The site considered here on the periplasmic divalent cation tolerance protein CutA poses a mixed chemical problem. Aromatic rings and prolines lie among glutamates, arginines and exposed backbone, so a binder must cover nonpolar surface while compensating the polar groups that it takes out of water. All structures and outcomes described are computed predictions, and none comes from an assay.

The target sequence is: MDGASGSESGYRIVMVTAPAESAGQMARALVKRGLAACVNVVPGLKSIYRWRGNVEESSEVLLIAKTTSGAVGRLIEAVRELHPYEVPEIVSIEIAEGLPEYLRWISESVP

The starting binder is a nanobody with the sequence: EVQLVESGGGLVKPGGSLRLSCAASGFTVSTYYMAWFRQAPGKEREFVSAINRRGVTLYARSVKGRFTISRDNAKNSLYLQMNSLRAEDTAVYYCAALEFLLSGIKASFFDYWGQGTLVTVSS

In silico complex, binder last:
């Protein structure tokens, strides 16, 4: 019997942008600490943004973490503790549905 | 007046070590994003290492495992311990400060710079 979606029984994707030099270590730490079941480390990200009135470009890495709704707060704080930027990009998206066995695995991996 | 003054550069043989210092005045190093950059002759200034306000460090891949950035808040200073030095580490090393970093690390983002200290690695 699958847990229904809801605040504590839901699942989240958390996206984090990071410099390539820190992304792998950060991803390993999040999984080892039980804050994410899986973290994809996607190289080749080009970030385009406005900084002090100019359009800037940077090469970065995208981390895609899969976790439970209940763990998101702890995950965000851990990323802040590990991240080399002062205000890193950390945003979450609710997973509306997924393969039930995979979602259950997320729950089992994130205490 | 904000000032950054580097010291500790010099001539060293491959495999040797040096410790660079950067004395800051006019601001508190723990409230700024602090970094080391370096520039070899004929090359662009490149990122070496940084430490954020919370103490989280970042290293360029070419120096990770050999260099250690640190700061001493009581002395208002930034340091770079350089071990296992190689010929390609030869460069002028600069201390730099930025009040706030949001995304990406580029030399052009940094507001304050020291004059640099030369490190030469040669047999």
């Amino acid at each position: 019997m699958d847990g229904a979606s809801g605040s504590e029984s839901g699942y989240r994707i958390v996206m984090v942008t990071a410099p390539a030099e820190s992304a792998g270590q950060m991803a390993r730490a999040l999984v080892k600490r039980g804050l994410a079941a899986c973290v994809n480390v996607v190289p080749g990200l080009k970030s385009i943004y406005r900084w002090r009135g100019n359009v800037e470009e940077s090469s970065e890495v995208l981390l895609i973490a899969k976790t439970t709704s209940g763990a998101v707060g702890r995950l965000i704080e851990a990323v802040r503790e590990l991240h080399p930027y002062e205000v890193p990009e950390i945003v979450s998206i609710e997973i509306a549905e997924g393969l039930p066995e995979y979602l259950r695995w997320i729950s089992e991996s994130v205490p | 007046e904000v000032q950054l003054v580097e010291s500790g550069g010099g001539l060293v043989k491959p495999g040797g070590s040096l410790r660079l210092s950067c004395a800051a005045s006019g601001f508190t190093v723990s409230t700024y994003y602090m970094a080391w950059f370096r520039q070899a002759p004929g090359k662009e200034r490149e990122f070496v290492s940084a430490i954020n306000r919370r103490g989280v460090t970042l290293y360029a891949r070419s120096v990770k495992g050999r260099f250690t950035i640190s700061r001493d808040n009581a002395k208002n200073s930034l340091y770079l311990q350089m071990n296992s030095l190689r010929a390609e580490d030869t460069a002028v090393y600069y201390c730099a400060a930025l009040e706030f970093l949001l995304s990406g690390i580029k030399a052009s983002f940094f507001d304050y710079w020291g004059q640099g200290t030369l490190v030469t690695v040669s047999s």

Residues are numbered sequentially along each chain, not by an antibody scheme. Two of the binder's complementarity-determining loops make most of the starting contacts. CDR2 lies along target residues Arg80 to Glu86, while CDR3 covers target Tyr49, Trp51 and Val87 and forms salt bridges with target Arg52 and Glu56. Each candidate introduces several swaps into the best design so far, the incumbent, and is compared with it. Swaps always refer to binder residues.

## Candidate 1

Phe100→Arg/Leu102→Pro ranks about level with the starting design, which remains the incumbent. Binder Phe100 rests against target Trp51, Glu86 and Val87, whereas arginine only grazes the first two. The proline trades target Val87 for Tyr49 while keeping Trp51. Hydrogen bonds to target Glu86 and Glu60 disappear and one to Ser58 forms, so gains may offset losses.

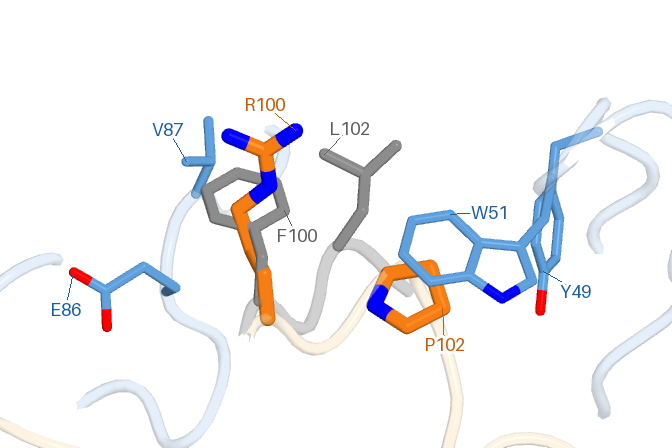
Phe100→Arg/Leu102→Pro is shown with old side chains in gray, new ones in orange, and target Tyr49, Trp51, Glu86 and Val87 in blue. These views use one predicted model apiece and draw its polar contacts as dashes; some don't hold up in repeat predictions, and the text doesn't count them.

## Candidate 2

With Leu102→Pro/Ile105→Val/Lys106→Leu, predicted affinity falls. Leucine cannot reproduce the lysine's salt bridge to target Glu56 or its hydrogen bond to the Glu57 backbone. The proline gives up target Val87, the valine makes no steady contact, and hydrogen bonds to the target backbone at Pro84 and Glu86 vanish. Uncompensated polar losses are a plausible cause.

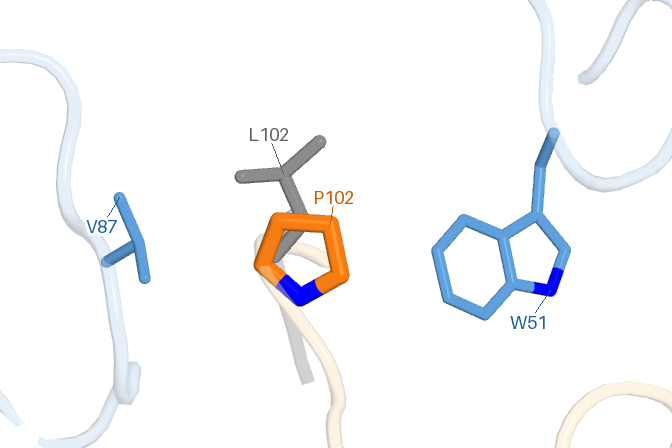
Leu102→Pro appears beside target Trp51 and Val87.

## Candidate 3

Leu101→Ile/Leu102→Trp/Ser103→Leu leaves predicted affinity essentially unchanged and is not kept. The new residues largely inherit the old contacts, including hydrogen bonds from the binder's backbone to target Glu86 and Tyr49, which need no particular side chain. The serine's bond to target Glu60 goes, as does contact between binder Phe100 and target Trp51, at no evident net cost.

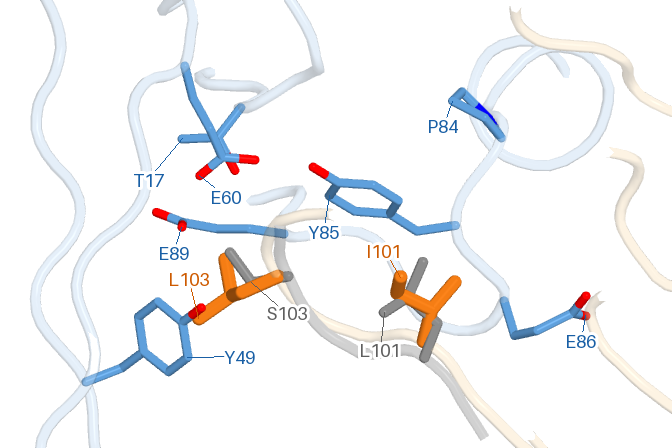
Leu101→Ile/Ser103→Leu is drawn near target Tyr49, Glu60, Tyr85 and Glu86.

## Candidate 4

Leu58→Ile/Phe100→Leu roughly ties with the incumbent, which stays. Isoleucine covers the same target residues as the leucine it replaces: Pro19, Glu21 and Pro84. Binder Leu100 retains target Glu86 and Val87 but loses Trp51, and binder Asn52 drops its hydrogen bond to target Pro84. In this setting, an aromatic ring at position 100 seems dispensable.

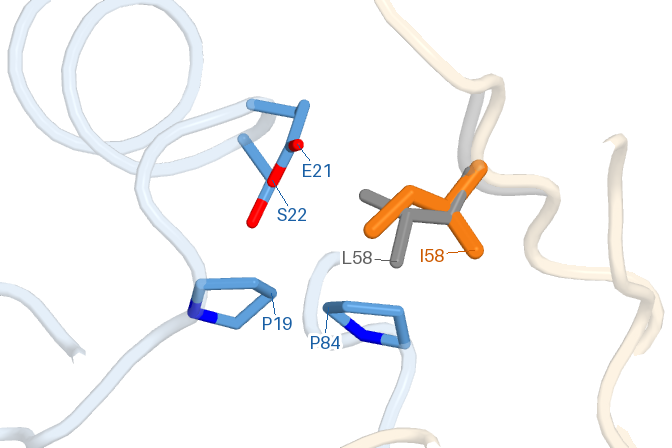
Leu58→Ile is shown with target Pro19, Glu21, Ser22 and Pro84.

## Candidate 5

Tyr33→Lys/Leu102→Met is a better predicted binder and becomes the incumbent. In CDR1, lysine preserves the tyrosine's hydrogen bond to the backbone of target Pro84. Methionine keeps the leucine's contact with target Val87 but not with Trp51. These contacts do not explain the gain. Added positive charge may suit a glutamate-rich site, although neither swap is tested alone.

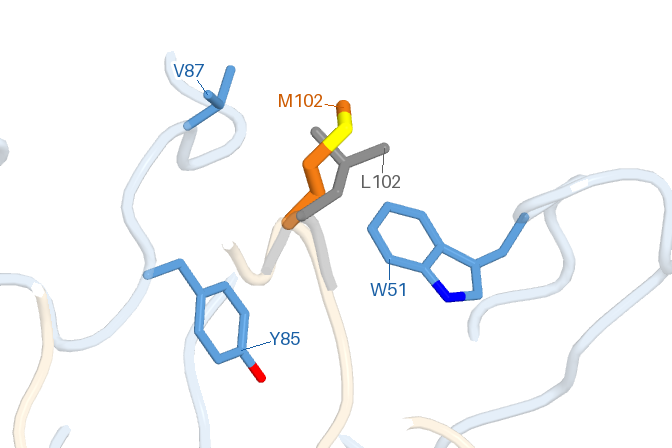
Leu102→Met appears with target Trp51, Tyr85 and Val87.

## Candidate 6

Leu101→Tyr/Ser103→Glu ranks far worse, and no reliable bound arrangement emerges. In the incumbent, the leucine lies against target Tyr85 and the serine hydrogen-bonds to target Glu60. Glutamate would bring a like charge toward that carboxylate, and tyrosine might crowd its neighbours, but both explanations are inferred from the earlier structure.

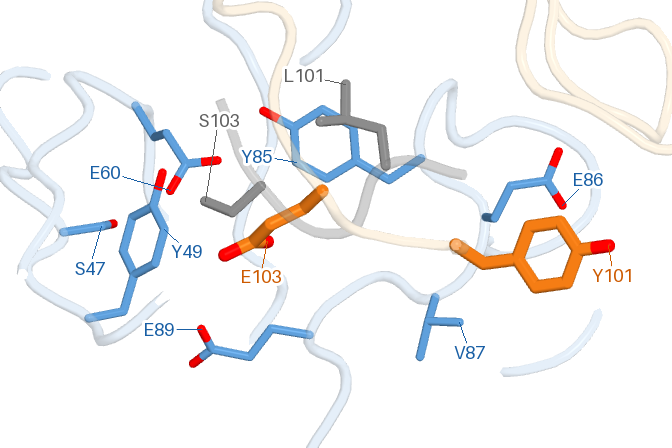
Leu101→Tyr/Ser103→Glu is drawn with target Tyr49, Glu60, Tyr85 and Glu86.

## Candidate 7

For Leu58→Tyr/Met102→Gln/Asp111→Trp, predicted affinity falls steeply, and the binder cannot be placed with confidence. The swaps enlarge a residue fitted against target Pro19 and Pro84, put a polar amide where methionine meets target Val87, and remove the charge that pairs with target Arg52. Any of these could contribute.

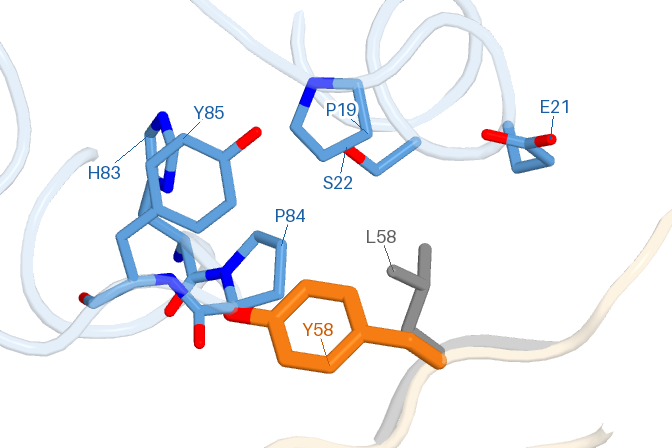
Leu58→Tyr is laid onto the earlier design's pose, near target Pro19, Glu21 and Pro84.

## Candidate 8

Val29→Ile/Lys33→Tyr/Met102→Pro gives a poorer predicted binder. Position 29 has no steady target contact before or after, and the restored tyrosine only brushes target Pro84. Proline moves the packing from target Val87 to Tyr49 and Trp51. As in the earlier proline candidates, binder Leu101 loses its backbone pairing with target Glu86, perhaps because the ring constrains the loop. New salt bridges from binder Arg53 and Arg54 to that glutamate apparently do not compensate.

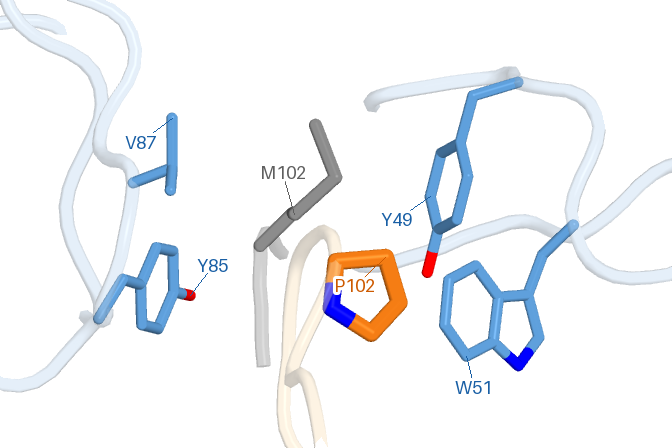
Met102→Pro is shown among target Tyr49, Trp51, Tyr85 and Val87.

## Candidate 9

With Val56→Thr/Phe100→Tyr/Ser103→Gly, predicted affinity rises, and the candidate becomes the incumbent. Threonine resembles valine in shape and still meets target His83 and Pro84, but its hydroxyl adds a hydrogen bond to the target backbone at Glu81. Tyrosine keeps target Trp51 and exchanges Glu86 for Arg52. Glycine surrenders the serine's bonds to target Tyr49 and Glu60.

Other contacts shift as well. Binder Leu98 now lies against target Trp51, and the backbone of binder Met102 hydrogen-bonds to that tryptophan. Meanwhile, binder Lys33 loses its bond to target Pro84, and binder Leu101 its backbone pairing with target Glu86. Glycine's flexibility may let CDR3 settle around the tryptophan, but the credit belongs to the swaps jointly.

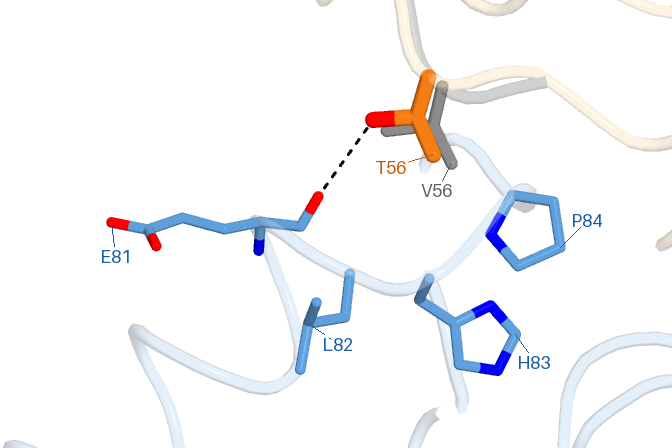
Val56→Thr appears beside target Glu81, Leu82, His83 and Pro84.

## Candidate 10

Thr56→Asn/Gly104→Tyr/Phe109→Ser is a much poorer predicted binder. Asparagine still bonds to the target backbone, and the tyrosine gains broad contact, including target Tyr49, Glu60 and Tyr85. Serine, however, cannot replace the phenyl ring spread over target Tyr49, Trp51 and Glu56. Hydrogen bonds to target Trp51 and Arg80 also disappear, suggesting that the new packing is worth less than what is lost.

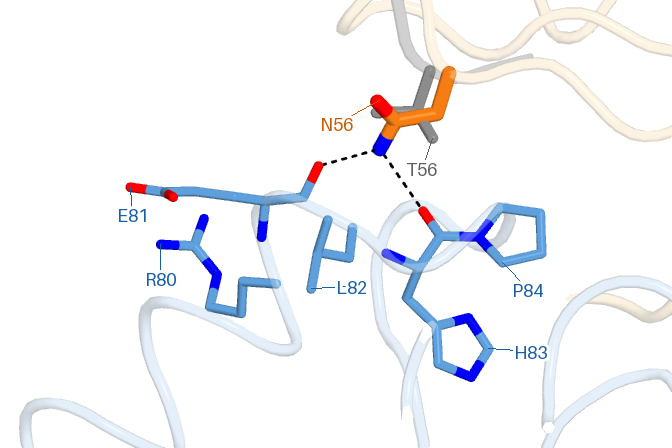
Thr56→Asn is drawn alongside target residues Arg80 to Pro84.

## Candidate 11

Leu98→Met/Tyr100→Arg ranks far worse than the incumbent. Both original residues press against target Trp51, whereas methionine makes no lasting contact and arginine scarcely reaches the ring. Binder Met102 also loses its hydrogen bond there. Since candidate 1 tolerates Arg100, the penalty may reflect the loss of Leu98 or the altered setting of the loop.

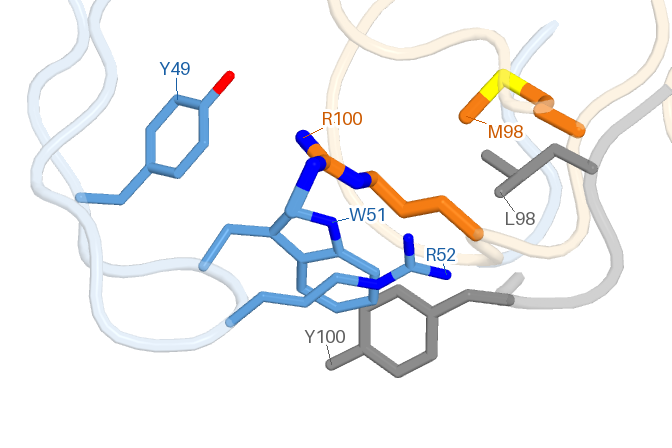
Leu98→Met/Tyr100→Arg is shown with target Tyr49, Trp51 and Arg52.

## Candidate 12

After Arg54→Tyr/Met102→Ile, predicted affinity falls sharply. Tyrosine removes a positive charge close to target Arg80 and hydrogen-bonds to that residue, which looks attractive, but the arginine's bond to the target backbone is lost. Isoleucine keeps target Val87 without the backbone hydrogen bond to Trp51. Packing on target Pro84 and Arg52 also diminishes, and these losses may outweigh any relief of repulsion.

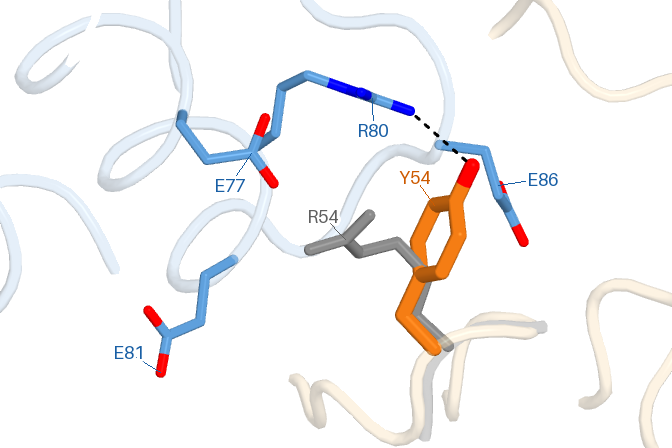
Arg54→Tyr appears among target Glu77, Arg80, Glu81 and Glu86.

## Candidate 13

Tyr100→Gln/Ile105→Met/Phe109→Asn yields a far poorer predicted binder. Both amides still touch target Trp51, but they lack the rings' reach to target Arg52, Tyr49 and Glu56. Methionine gains target Pro84 and Tyr85, while CDR2 loses packing on Pro84 and Arg80. Polar amides probably cover this aromatic surface less well than rings do, though the CDR2 losses may also matter.

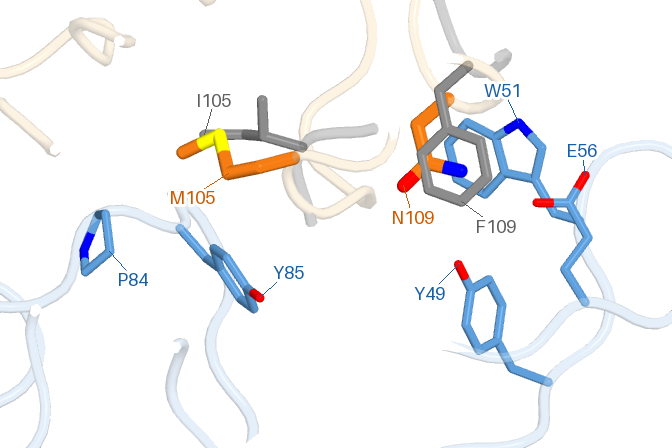
Ile105→Met/Phe109→Asn is drawn with target Tyr49, Trp51, Glu56, Pro84 and Tyr85.

## Candidate 14

Arg53→Lys/Arg54→Trp/Met102→Glu ranks much worse, with no dependable model of the complex. The incumbent's arginines engage target Glu86 and Arg80, and its methionine covers target Val87. Placing a carboxylate against valine, while making the binder less positive near several target glutamates, is plausibly unfavourable.

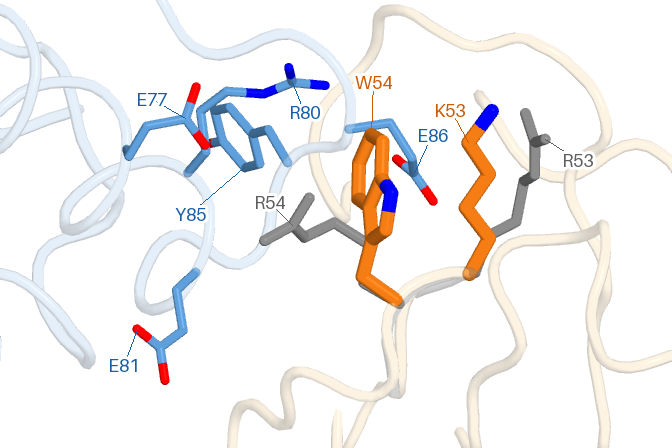
Arg53→Lys/Arg54→Trp is shown near target Arg80, Glu81, Tyr85 and Glu86.

## Candidate 15

Asn52→Arg/Tyr100→Gln/Leu101→Tyr brings a large fall in predicted affinity and leaves the binding geometry unresolved. Binder Asn52 hydrogen-bonds to the target backbone at His83 and Pro84, a close fit that the much longer arginine is unlikely to reproduce. The other swaps alter residues facing target Trp51 and Glu86, so the cause cannot be isolated.

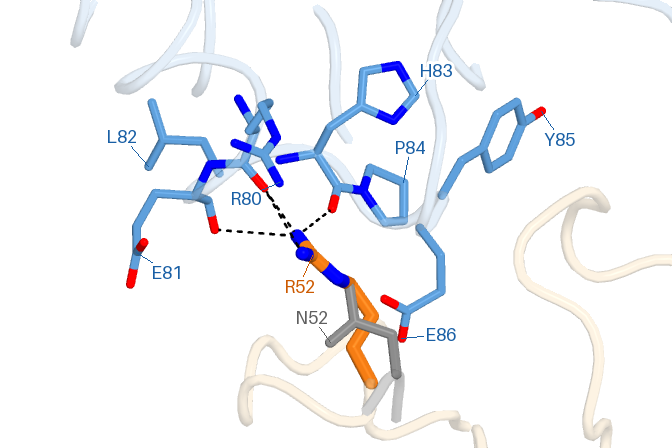
Asn52→Arg appears alongside target residues Arg80 to Glu86.

## Candidate 16

Asn52→Leu/Tyr100→His/Asp111→Asn also ranks far worse, and its position on the target is uncertain. Leucine is close to asparagine in size, but its side chain cannot hydrogen-bond to the target backbone. Histidine offers target Trp51 a smaller ring, and neutral Asn111 cannot form the salt bridge to target Arg52. Roughly conserving shape thus seems insufficient.

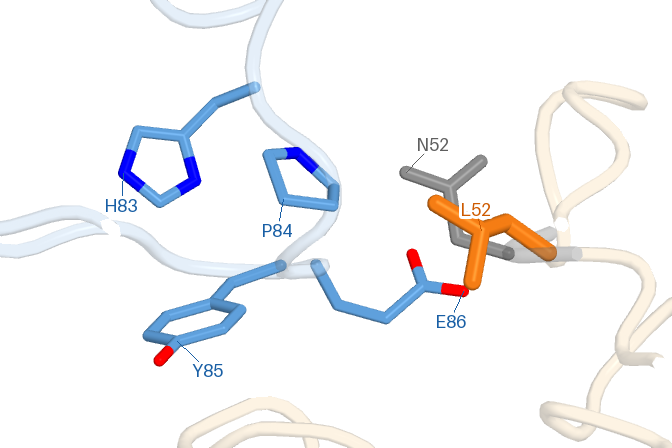
Asn52→Leu is drawn with target His83, Pro84, Tyr85 and Glu86.

## Candidate 17

Leu58→Ile/Leu98→Arg is a much poorer predicted binder, so the incumbent stands. Isoleucine maintains contact with target Pro19 and Pro84 and is tolerated in candidate 4, which directs suspicion to the arginine. That charged side chain only skims target Trp51. Binder Met102 loses its bond to the tryptophan and binder Tyr100 its contact with target Arg52, consistent with Leu98 supporting this part of the loop.

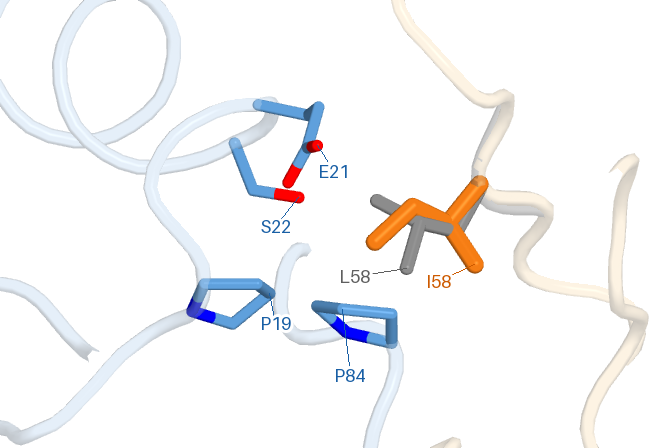
Leu58→Ile appears beside target Pro19, Glu21, Ser22 and Pro84.

## What the predictions favour

The best design is candidate 9, which carries Tyr33→Lys/Val56→Thr/Phe100→Tyr/Leu102→Met/Ser103→Gly. It ranks far better than the starting nanobody, and its interface is predicted with moderate confidence.

Its sequence is: EVQLVESGGGLVKPGGSLRLSCAASGFTVSTYKMAWFRQAPGKEREFVSAINRRGTTLYARSVKGRFTISRDNAKNSLYLQMNSLRAEDTAVYYCAALEYLMGGIKASFFDYWGQGTLVTVSS

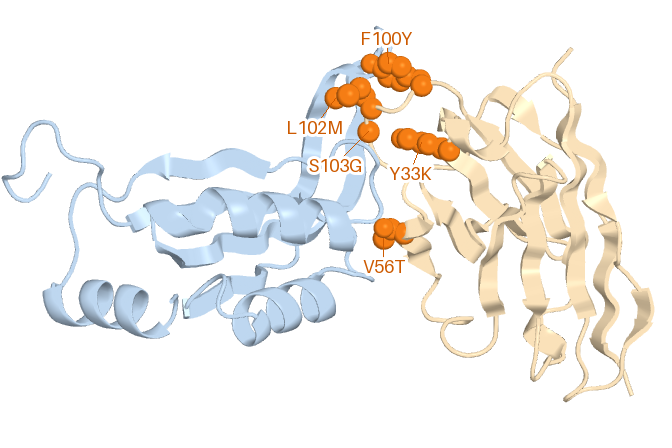
The whole final complex shows the target in pale blue and the binder in pale orange, with side chains that differ from the start as orange spheres.

Because swaps always come in groups, preferences at single positions remain inferences. Around target Trp51, the predictions favour a largely nonpolar CDR3 surface, with leucine at binder position 98 and aromatic rings at 100 and 109. Binder Met102 covers target Val87 and bonds to Trp51 through its backbone, possibly helped by a flexible glycine at 103. Complementary charges flank this patch, with binder Lys106 paired to target Glu56 and binder Asp111 to target Arg52.

Along target Arg80 to Glu86, they favour side chains that hydrogen-bond to exposed backbone: compact Asn52 and Thr56 on the binder, together with Arg54, despite its nearby like charge. Binder Arg53 and Leu101 meet target Glu86, and an aliphatic residue at binder position 58 covers target Pro19 and Pro84. Binder Lys33 accompanies an improvement but has no steady contact in the final model.

The predictions disfavour replacing the binder's Leu98, Met102 or Phe109 with charged or polar residues, placing tyrosine at 101 or a bulky ring at 54, and removing the Asn52 amide or either flanking salt bridge. Proline at 102 never accompanies a gain. Extra contacts elsewhere do not rescue predicted affinity in candidates that disrupt the final arrangement around target Trp51.